# Shaping a minibinder for a bacterial guanylate cyclase domain-containing protein

The target is a bacterial guanylate cyclase domain-containing protein.

Target sequence: MAVPDENDDTPLSLRNSRATLDRLLDDMIETPDRMATLAETIEQVFCETRAVMVLDMSGFSRTTQRHGIAAFLLMVHQMKRLAMPEIEDKGGLLVKAEADNLYCLFDTTDDAVRAARAIVRQLKAANLILPEDRRLYASIGIGYGAVLNIDDEDLFGDEMNLACKLGEDIAARSEILLTEAARATLTLKTVETRPEQLSISGLALNYHMVL

Starting binder: SRRRRRRLLRALFSLLLRFIRAFLAGYNAGERRGGDDDDDAEEAFMASEEGLRAFIEEFLRFRREAREDS

In silico complex, binder last:
Amino acid sequence: MAVPDENDDTPLSLRNSRATLDRLLDDMIETPDRMATLAETIEQVFCETRAVMVLDMSGFSRTTQRHGIAAFLLMVHQMKRLAMPEIEDKGGLLVKAEADNLYCLFDTTDDAVRAARAIVRQLKAANLILPEDRRLYASIGIGYGAVLNIDDEDLFGDEMNLACKLGEDIAARSEILLTEAARATLTLKTVETRPEQLSISGLALNYHMVL
Amino acid sequence: SRRRRRRLLRALFSLLLRFIRAFLAGYNAGERRGGDDDDDAEEAFMASEEGLRAFIEEFLRFRREAREDS
């Protein structure tokens, strides 16, 4: 059980946890008269409107094939050591780290973009002294919108799914891609973006590249 | 497979969020105007108590079945 934030006044019975979510959902089935009250509780406890950042270390699997799992794990560790200070400095929260991916929340798209650009710069600097087969690269997707945050361990929502697609599947090394919603909330005047489109099986995906 | 199951869970939780927020948006607006056309009927269902309850029943059933299969 994580220690609560000292400013957290949430009663234990309404604590953000999977068990609480399941109980609230069961209550909605059992007590339809309270549907609105229970839905409001779920929104208050679990729903946030935030910027989400997905950092993918894709490409490290070739390192595993050539140099073994230990080299892969070292590179993941080194990536996190370079990325975490930048995330924290911009007020971000690391929600989940899964093997070669980091999933983060920021209050604004501006903060997420600042963190992403700083991370890419730190990796480029580190790569000046790293051997070529140990160089660190990240691909980053950023979304903005409503997310369901369960226990600060899992994030769900349409913008989370889109950010995952941008960071894990579309972005090349060192690219920072924004969903349309994230771009719409970007207010930094010193950051230029370029609109992009990807067509897959007749379905268009619109996004923006940070320059 | 485990990869497919994770994608389905992500989709289900994303839908849960959509239903919760659609319901609350309709409830908080105080407007329950339905029946303009078929597109409005789908939106009205998602915002209705019946729609939210039906989704939650399926959501809980799916999660129970997924746990038993593991």
């Amino acid at each position: 059980m994580a220690v609560p934030d000292e400013n957290d006044d949430t009663p234990l019975s309404l604590r953000n946890s999977r068990a609480t979510l399941d109980r609230l959902l069961d209550d909605m089935i059992e007590t339809p008269d309270r549907m609105a009250t229970l839905a409001e509780t779920i929104e208050q406890v679990f729903c946030e409107t935030r910027a989400v950042m997905v950092l993918d270390m894709s490409g490290f699997s070739r390192t595993t094939q050539r140099h073994g799992i230990a080299a892969f794990l070292l590179m993941v560790h080194q990536m996190k050591r370079l990325a975490m200070p930048e995330i924290e400095d911009k007020g971000g929260l690391l929600v989940k780290a899964e093997a070669d991916n980091l999933y983060c929340l920021f209050d604004t798209t501006d903060d997420a973009v600042r963190a992403a650009r700083a991370i890419v710069r730190q990796l480029k600097a580190a790569n000046l002294i790293l051997p070529e087969d140990r160089r660190l690269y990240a691909s980053i997707g950023i979304g903005y919108g409503a997310v369901l945050n369960i226990d600060d361990e899992d994030l769900f929502g349409d913008e989370m799914n889109l950010a995952c697609k941008l960071g894990e599947d579309i972005a090349a090394r060192s690219e920072i891609l924004l969903t349309e919603a994230a771009r719409a909330t970007l207010t930094l005047k010193t950051v230029e973006t370029r609109p992009e489109q990807l067509s897959i099986s007749g379905l268009a995906l619109n996004y923006h590249m940070v320059l | 497979s485990r990869r497919r199951r994770r994608r389905l869970l992500r989709a289900l939780f994303s839908l849960l969020l959509r239903f919760i927020r659609a319901f609350l948006a309709g409830y908080n607006a105080g407007e329950r105007r339905g029946g303009d056309d078929d597109d409005d009927a789908e939106e009205a269902f998602m915002a209705s108590e019946e729609g939210l309850r039906a989704f939650i029943e399926e959501f809980l059933r799916f999660r129970r079945e997924a746990r038993e299969d593991s």

All structures and binding outcomes here are computer predictions, not measurements.

## p.Phe13Ala, p.Ser14His and p.Phe23Tyr

Do these mutations in the binder's first helix help or hurt? They hurt predicted binding, so the starting design remains the incumbent, the best so far.

Binder Phe13 rests against target Leu148, Ile150 and Phe156; alanine reaches only Phe156. His14 loses serine's hydrogen bonds to target Asn161 and the Gly157 backbone, while Tyr23 keeps phenylalanine's contacts. Either loss could matter.

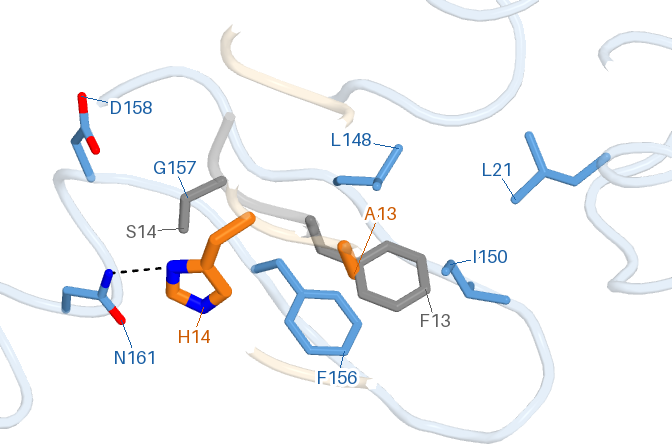
p.Ser14His and p.Phe13Ala near target Phe156 and Gly157, with old side chains gray, new ones orange and target residues blue. In every panel, a dashed line is a polar contact in that particular model; the description keeps to bonds found in a majority of the models.

## p.Phe23Glu, p.Tyr27Gln and p.Glu57Asp

Do these mutations affect binding at all? Yes, they are predicted to weaken it greatly, and are discarded.

The variant cannot be placed reliably. In the incumbent, Phe23 covers target Met35, Ala36 and Ala39, Tyr27 meets target Ala36, and Glu57, in helix 3, touches target Ile29. Polar replacements for both rings probably suit this nonpolar patch poorly.

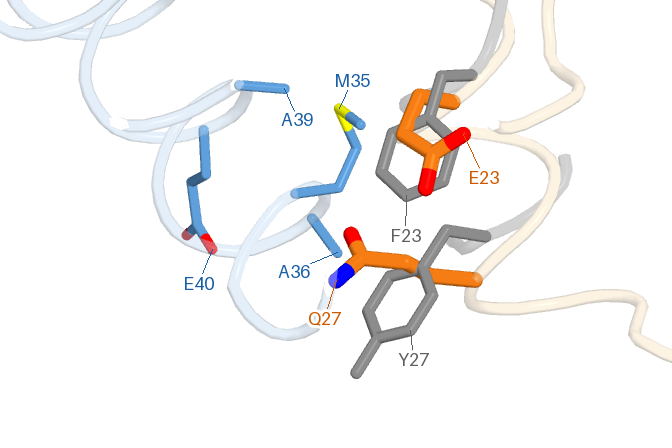
p.Phe23Glu and p.Tyr27Gln beside target Met35, Ala36 and Ala39.

## p.Leu24Met, p.Arg53Ala and p.Glu57Leu

Say we make these mutations: gain, loss or no real change? A large predicted loss, so the incumbent stays.

In binder helix 1, Met24 keeps leucine's contacts with target Ala39, Glu40 and Glu43. In helix 3, position 53 only grazes the target before and after, and Leu57 still meets target Ile29. The contacts do not explain this result.

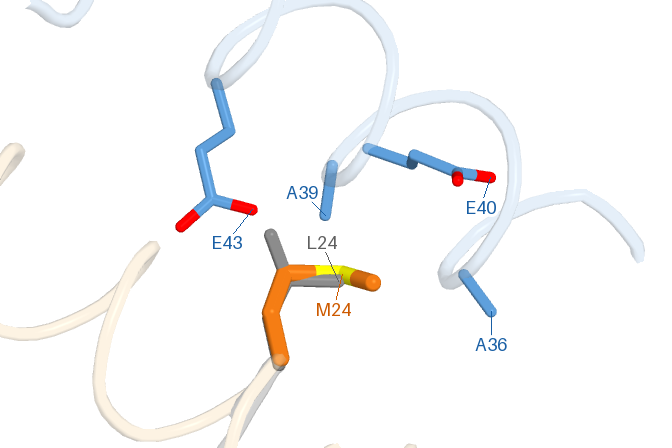
p.Leu24Met beside target Ala39, Glu40 and Glu43.

## p.Leu24Met, p.Leu52Ala and p.Glu57Arg

Does this step leave affinity intact? No, predicted affinity drops sharply, and nothing is kept.

Binder Met24 and Arg57 retain their predecessors' partners. In helix 3, however, Leu52 spans target Met28 and Met35, whereas alanine reaches only Met35. Binder Ile56 also loses Met28. Thinner hydrophobic packing may contribute, though p.Leu24Met is again a suspect.

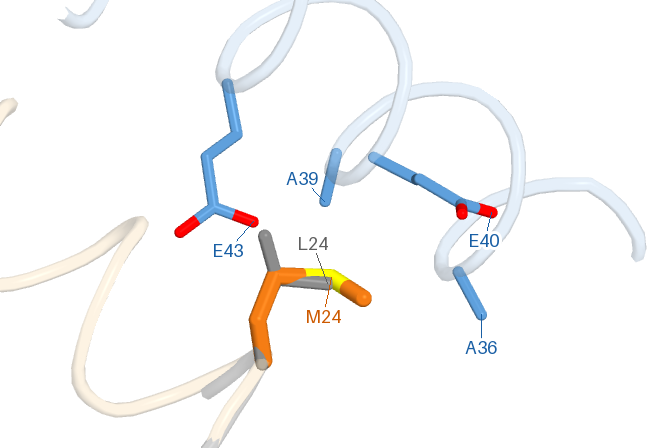
p.Leu24Met among target Ala36, Ala39, Glu40 and Glu43.

## p.Ser14His, p.Phe23Ala and p.Arg63Tyr

Does this combination help or hurt? It hurts modelled binding badly, and the incumbent stands.

No dependable bound structure emerges. The binder gives up Ser14's hydrogen-bonding hydroxyl, Phe23's ring, and the charge that pairs Arg63, in helix 3, with target Asp22. Their separate costs are unknown.

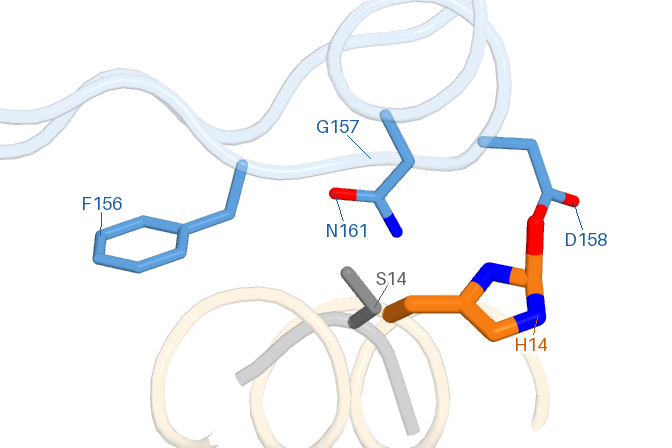
p.Ser14His near target Gly157 and Asn161.

## p.Phe13Tyr and p.Asn28Arg

Does this pair do anything to binding? Yes, it strengthens predicted binding, and both mutations enter the incumbent.

Binder Tyr13 preserves the ring's contacts with target Leu148, Ile150 and Phe156 and adds a hydrogen bond to target Arg18. Further along helix 1, Asn28 hardly reaches target Glu40, but the longer, positive arginine forms a salt bridge with target Glu43. Either addition could explain the gain.

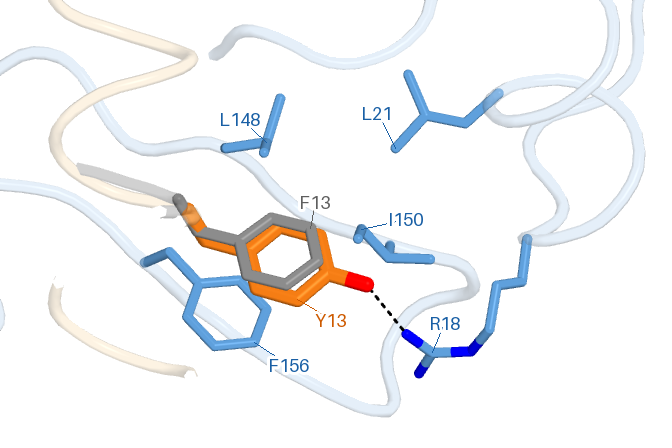
p.Phe13Tyr among target Arg18, Leu148, Ile150 and Phe156.

## p.Arg28Ser, p.Glu57Thr and p.Phe59Arg

Suppose we introduce these three: gain, loss or little change? A large computed loss, so none is retained.

Binder Ser28 loses the bridge to target Glu43, and Thr57 lets go of target Ile29. In helix 3, Arg59 keeps phenylalanine's contact with target Leu25 and pairs with target Asp22, but approaches the target's positive Arg18. Repulsion may compound the lost contacts.

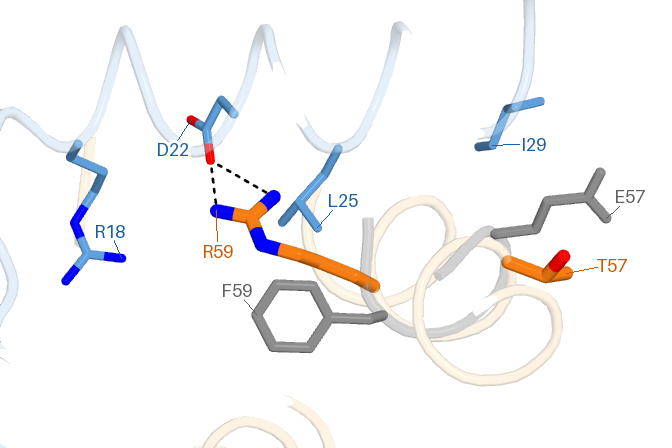
p.Phe59Arg and p.Glu57Thr near target Arg18, Asp22, Leu25 and Ile29.

## p.Ser14His, p.Ile56Tyr and p.Phe59Tyr

Does affinity survive these mutations? No, it is predicted to fall steeply, and the incumbent holds.

The variant's placement is uncertain. Ile56, in binder helix 3, normally nestles among target Leu25, Met28 and Ile29, with Phe59 also on Leu25. Tyrosines may be too bulky or polar here, and His14 may crowd its own site.

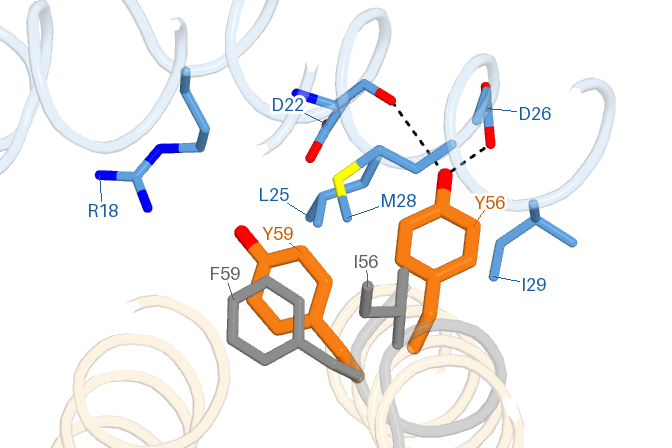
p.Ile56Tyr and p.Phe59Tyr beside target Leu25, Met28 and Ile29.

## p.Leu17Tyr, p.Arg18Phe and p.Leu52Lys

Does this step help or hurt? It hurts predicted binding severely and is dropped.

Without a trustworthy complex, only the old contacts offer clues. In binder helix 1, Leu17 lies against target Cys47, Ala146, Val147 and Leu148, and the binder's Arg18 pairs with target Asp158. Removing that salt bridge could be costly, as could placing a charged Lys52 beside the target's methionines.

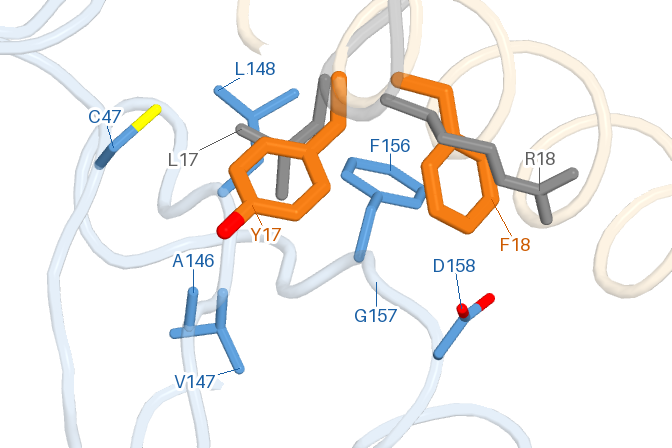
p.Leu17Tyr and p.Arg18Phe near target Cys47, Val147 and Asp158.

## p.Leu24Ala, p.Tyr27His and p.Leu52Phe

Do these mutations alter binding at all? Not really: the prediction is about level, and the incumbent stays.

Binder Ala24 keeps only target Glu40, but binder Ile20 picks up target Ala39 and Glu43, perhaps compensating. His27 still meets target Ala36, and Phe52 covers the same two methionines as leucine.

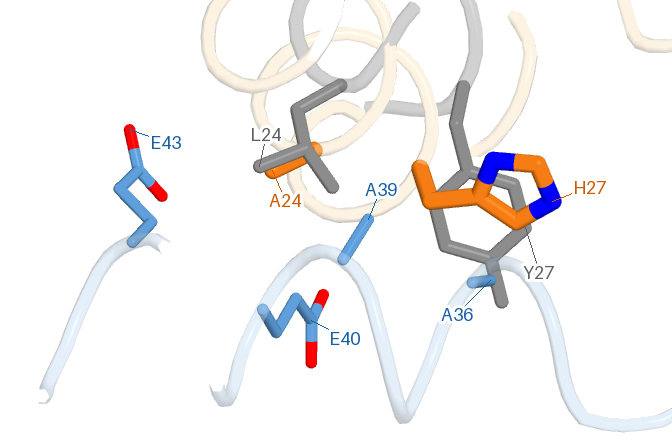
p.Leu24Ala and p.Tyr27His beside target Ala36, Ala39 and Glu40.

## p.Arg10Phe, p.Tyr13Leu and p.Leu24Met

Say we build these into helix 1: gain, loss or neither? A large predicted loss, so they are set aside.

Binder Leu13 keeps tyrosine's packing partners but cannot hydrogen-bond to target Arg18. Phe10 retains target Phe156 and adds target Met160 and Asn161. The missing hydrogen bond may matter, although Met24, with unchanged contacts, again accompanies a steep decline.

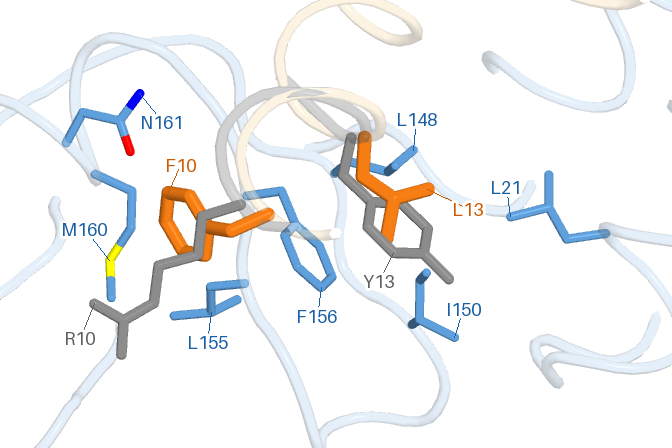
p.Tyr13Leu and p.Arg10Phe near target Ile150, Phe156 and Met160.

## p.Arg6Tyr, p.Leu16Phe and p.Glu57Ile

Do these mutations leave affinity intact? Yes, modelled affinity is about the same, and they are not adopted.

In binder helix 1, Phe16 extends beyond leucine's partner, target Leu25, to target Leu21, Ile42 and Leu148. Tyr6 trades a salt bridge with target Glu98 for a hydrogen bond to target Lys96. Binder Ile57 still touches target Ile29. Gains and losses may cancel.

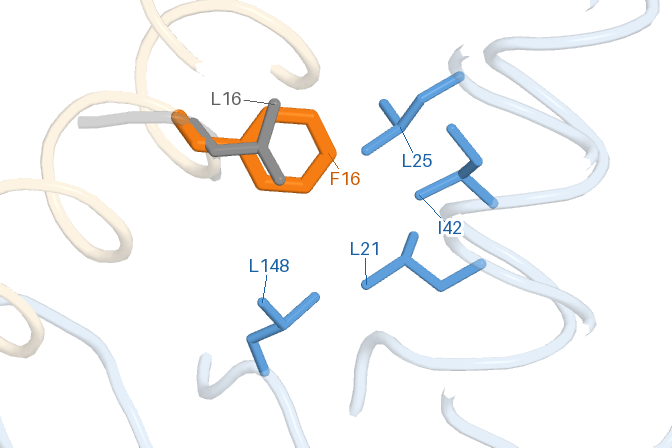
p.Leu16Phe among target Leu21, Leu25, Ile42 and Leu148.

## p.Ser14Glu and p.Leu60Tyr

Does this pair help or hurt? It hurts predicted binding greatly, leaving the incumbent unchanged.

In binder helix 3, Tyr60 keeps target Leu25 and Asp26, adds target Ile29, and hydrogen-bonds to target Asp22 and Asp26. Binder Glu14 still bonds to target Asn161 but loses target Gly157. Its size and negative charge near target Asp158 may outweigh the additions, though tyrosine could also be responsible.

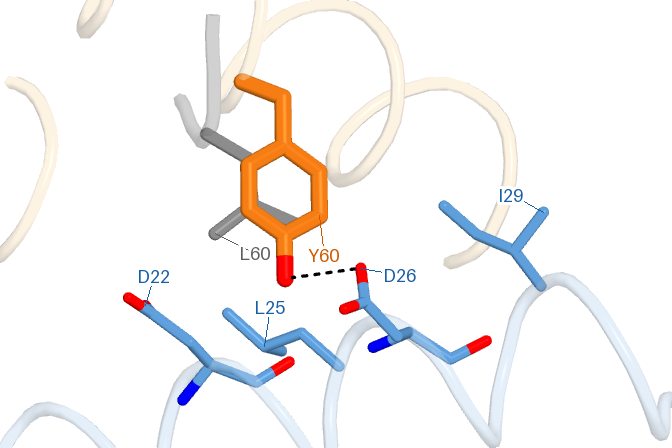
p.Leu60Tyr beside target Asp22, Leu25, Asp26 and Ile29.

## p.Ile20Asn and p.Arg67Lys

Does this step affect binding? Yes, it is predicted to weaken it drastically, and is rejected.

No convincing bound arrangement appears. Ile20, in binder helix 1, normally touches target Ile42, while Arg67, in a loop, pairs with target Asp22. Lysine preserves that charge, so polar asparagine at a hydrophobic contact seems the likelier cause.

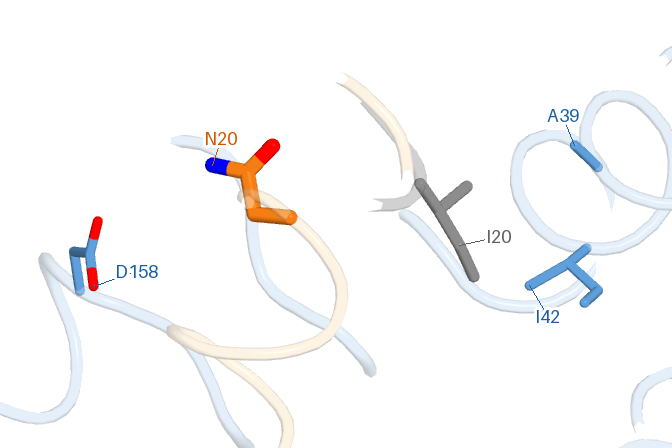
p.Ile20Asn, laid onto the incumbent's pose, near target Ala39 and Ile42.

## p.Ile56Phe and p.Glu57Met

Suppose helix 3 takes both mutations: gain, loss or no real change? A large computed loss, so neither is kept.

Binder Phe56 retains target Leu25, Met28 and Ile29, but Met57 makes no lasting contact. Binder Leu52 loses target Met28, and Leu60 loses target Leu25, suggesting that the bigger ring displaces its neighbors.

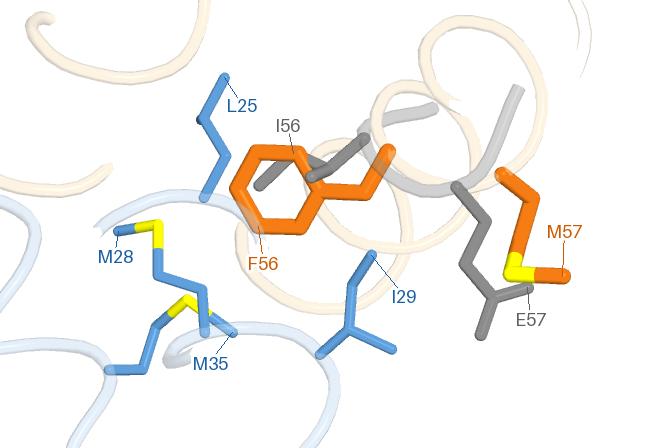
p.Ile56Phe and p.Glu57Met beside target Leu25, Met28 and Ile29.

## p.Ser14Ala, p.Leu17Phe and p.Leu60Phe

Does affinity stay the same with these three? No, predicted affinity increases, and this variant becomes the incumbent.

Binder Phe17 occupies leucine's patch on target Cys47 and Ala146 through Leu148. Phe60 keeps target Leu25 and Asp26 and also reaches Ile29. Ala14 stays against target Gly157 without serine's hydrogen bonds, so those appear dispensable here. Fuller hydrophobic packing may explain the gain, as may a new salt bridge from binder Arg10 to target Glu168.

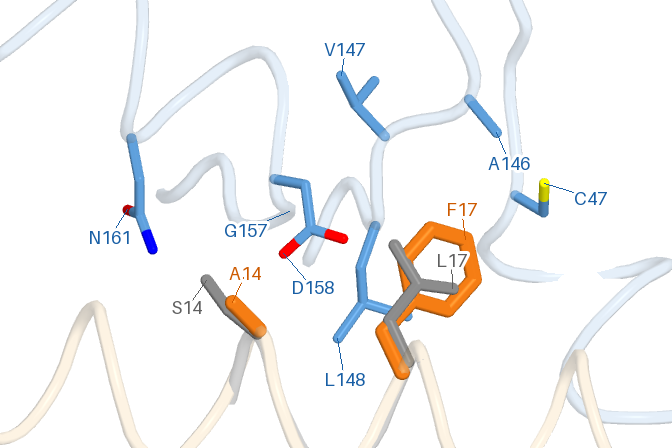
p.Leu17Phe and p.Ser14Ala near target Cys47, Leu148 and Gly157.

## p.Arg53Val and p.Glu68Tyr

Do these mutations help or hurt? Neither: predicted binding is about the same, and the incumbent remains.

Binder Val53 still touches target Ile29, but loses arginine's hydrogen bond to that backbone and its contact with target Pro32. Those interactions seem to contribute little. Binder position 68, in a loop, has no stable target partner either way.

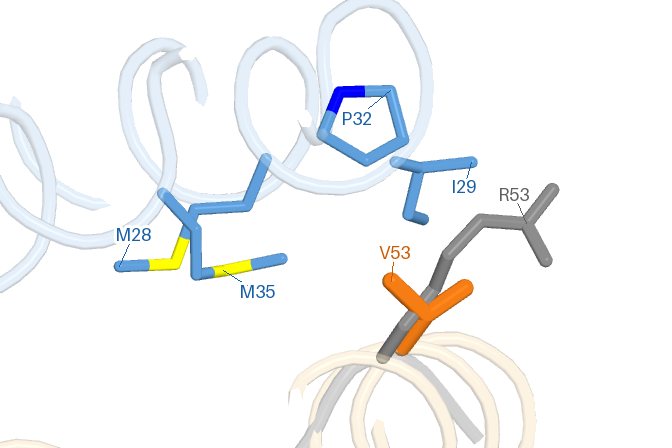
p.Arg53Val beside target Ile29 and Pro32.

## p.Leu24Ala, p.Leu52Phe and p.Phe60Leu

Does this combination do anything to binding? Yes, it greatly weakens predicted binding and is discarded.

Binder Leu60 keeps only target Leu25, Ala24 merely brushes leucine's partners, and Phe23 loses target Ala39. Phe52 retains both methionines. Since p.Leu24Ala and p.Leu52Phe appear in an earlier neutral step, suspicion falls on p.Phe60Leu, although the surrounding sequence differs.

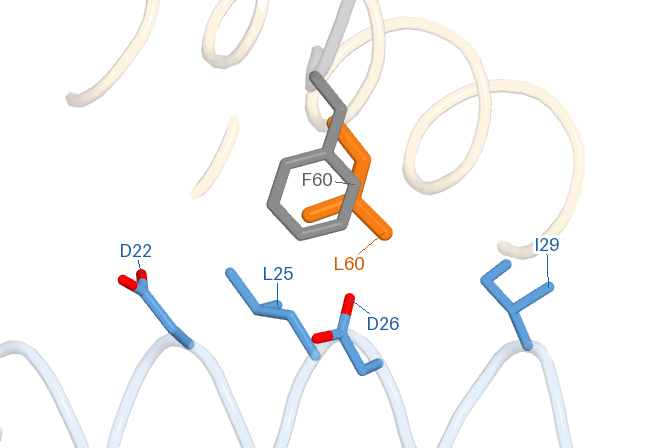
p.Phe60Leu beside target Leu25, Asp26 and Ile29.

## The resulting design

The overall best carries p.Phe13Tyr, p.Ser14Ala, p.Leu17Phe, p.Asn28Arg and p.Leu60Phe. It is predicted to bind far better than the start, with a confidently modelled interface.

Final binder: SRRRRRRLLRALYALLFRFIRAFLAGYRAGERRGGDDDDDAEEAFMASEEGLRAFIEEFFRFRREAREDS

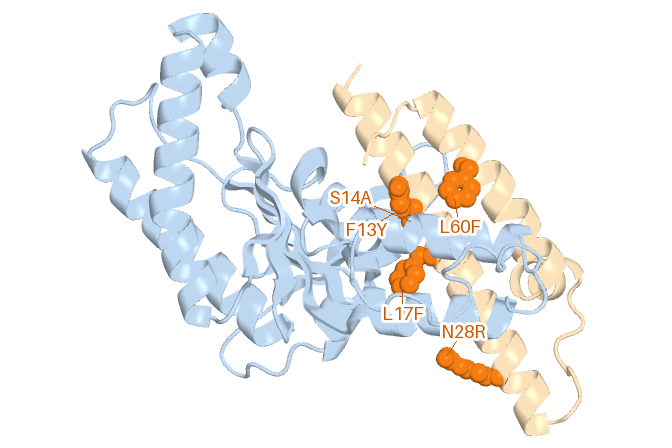
The whole final complex, with the target pale blue, the binder pale orange and side chains that differ from the start as orange spheres.

## What this target wants

The predictions favor two binder helices with hydrophobic faces and charged edges. Every step combines mutations, so individual preferences remain inferences.

On helix 1, they favor Tyr13 for packing and a hydrogen bond to target Arg18, a small residue at 14 against target Gly157, and Phe17 over target Cys47 and Leu148. Nonpolar Ile20 and aromatic Phe23 cover the target helix from Met35 to Ile42.

On helix 3, they favor a sizeable hydrophobic residue at 52, isoleucine at 56, and phenylalanines at 59 and 60, together covering target Leu25, Met28, Ile29 and Met35. Around this core, binder Arg10, Arg18, Arg28 and Arg63 pair with target Glu168, Asp158, Glu43 and Asp22, respectively.

The predictions disfavor combinations with histidine or glutamate at binder position 14, methionine at 24, a ring at 56, or no ring at 13 or 23. They also argue against asparagine at 20 and charges at 23, 52 or 59, where the target offers mainly nonpolar surface.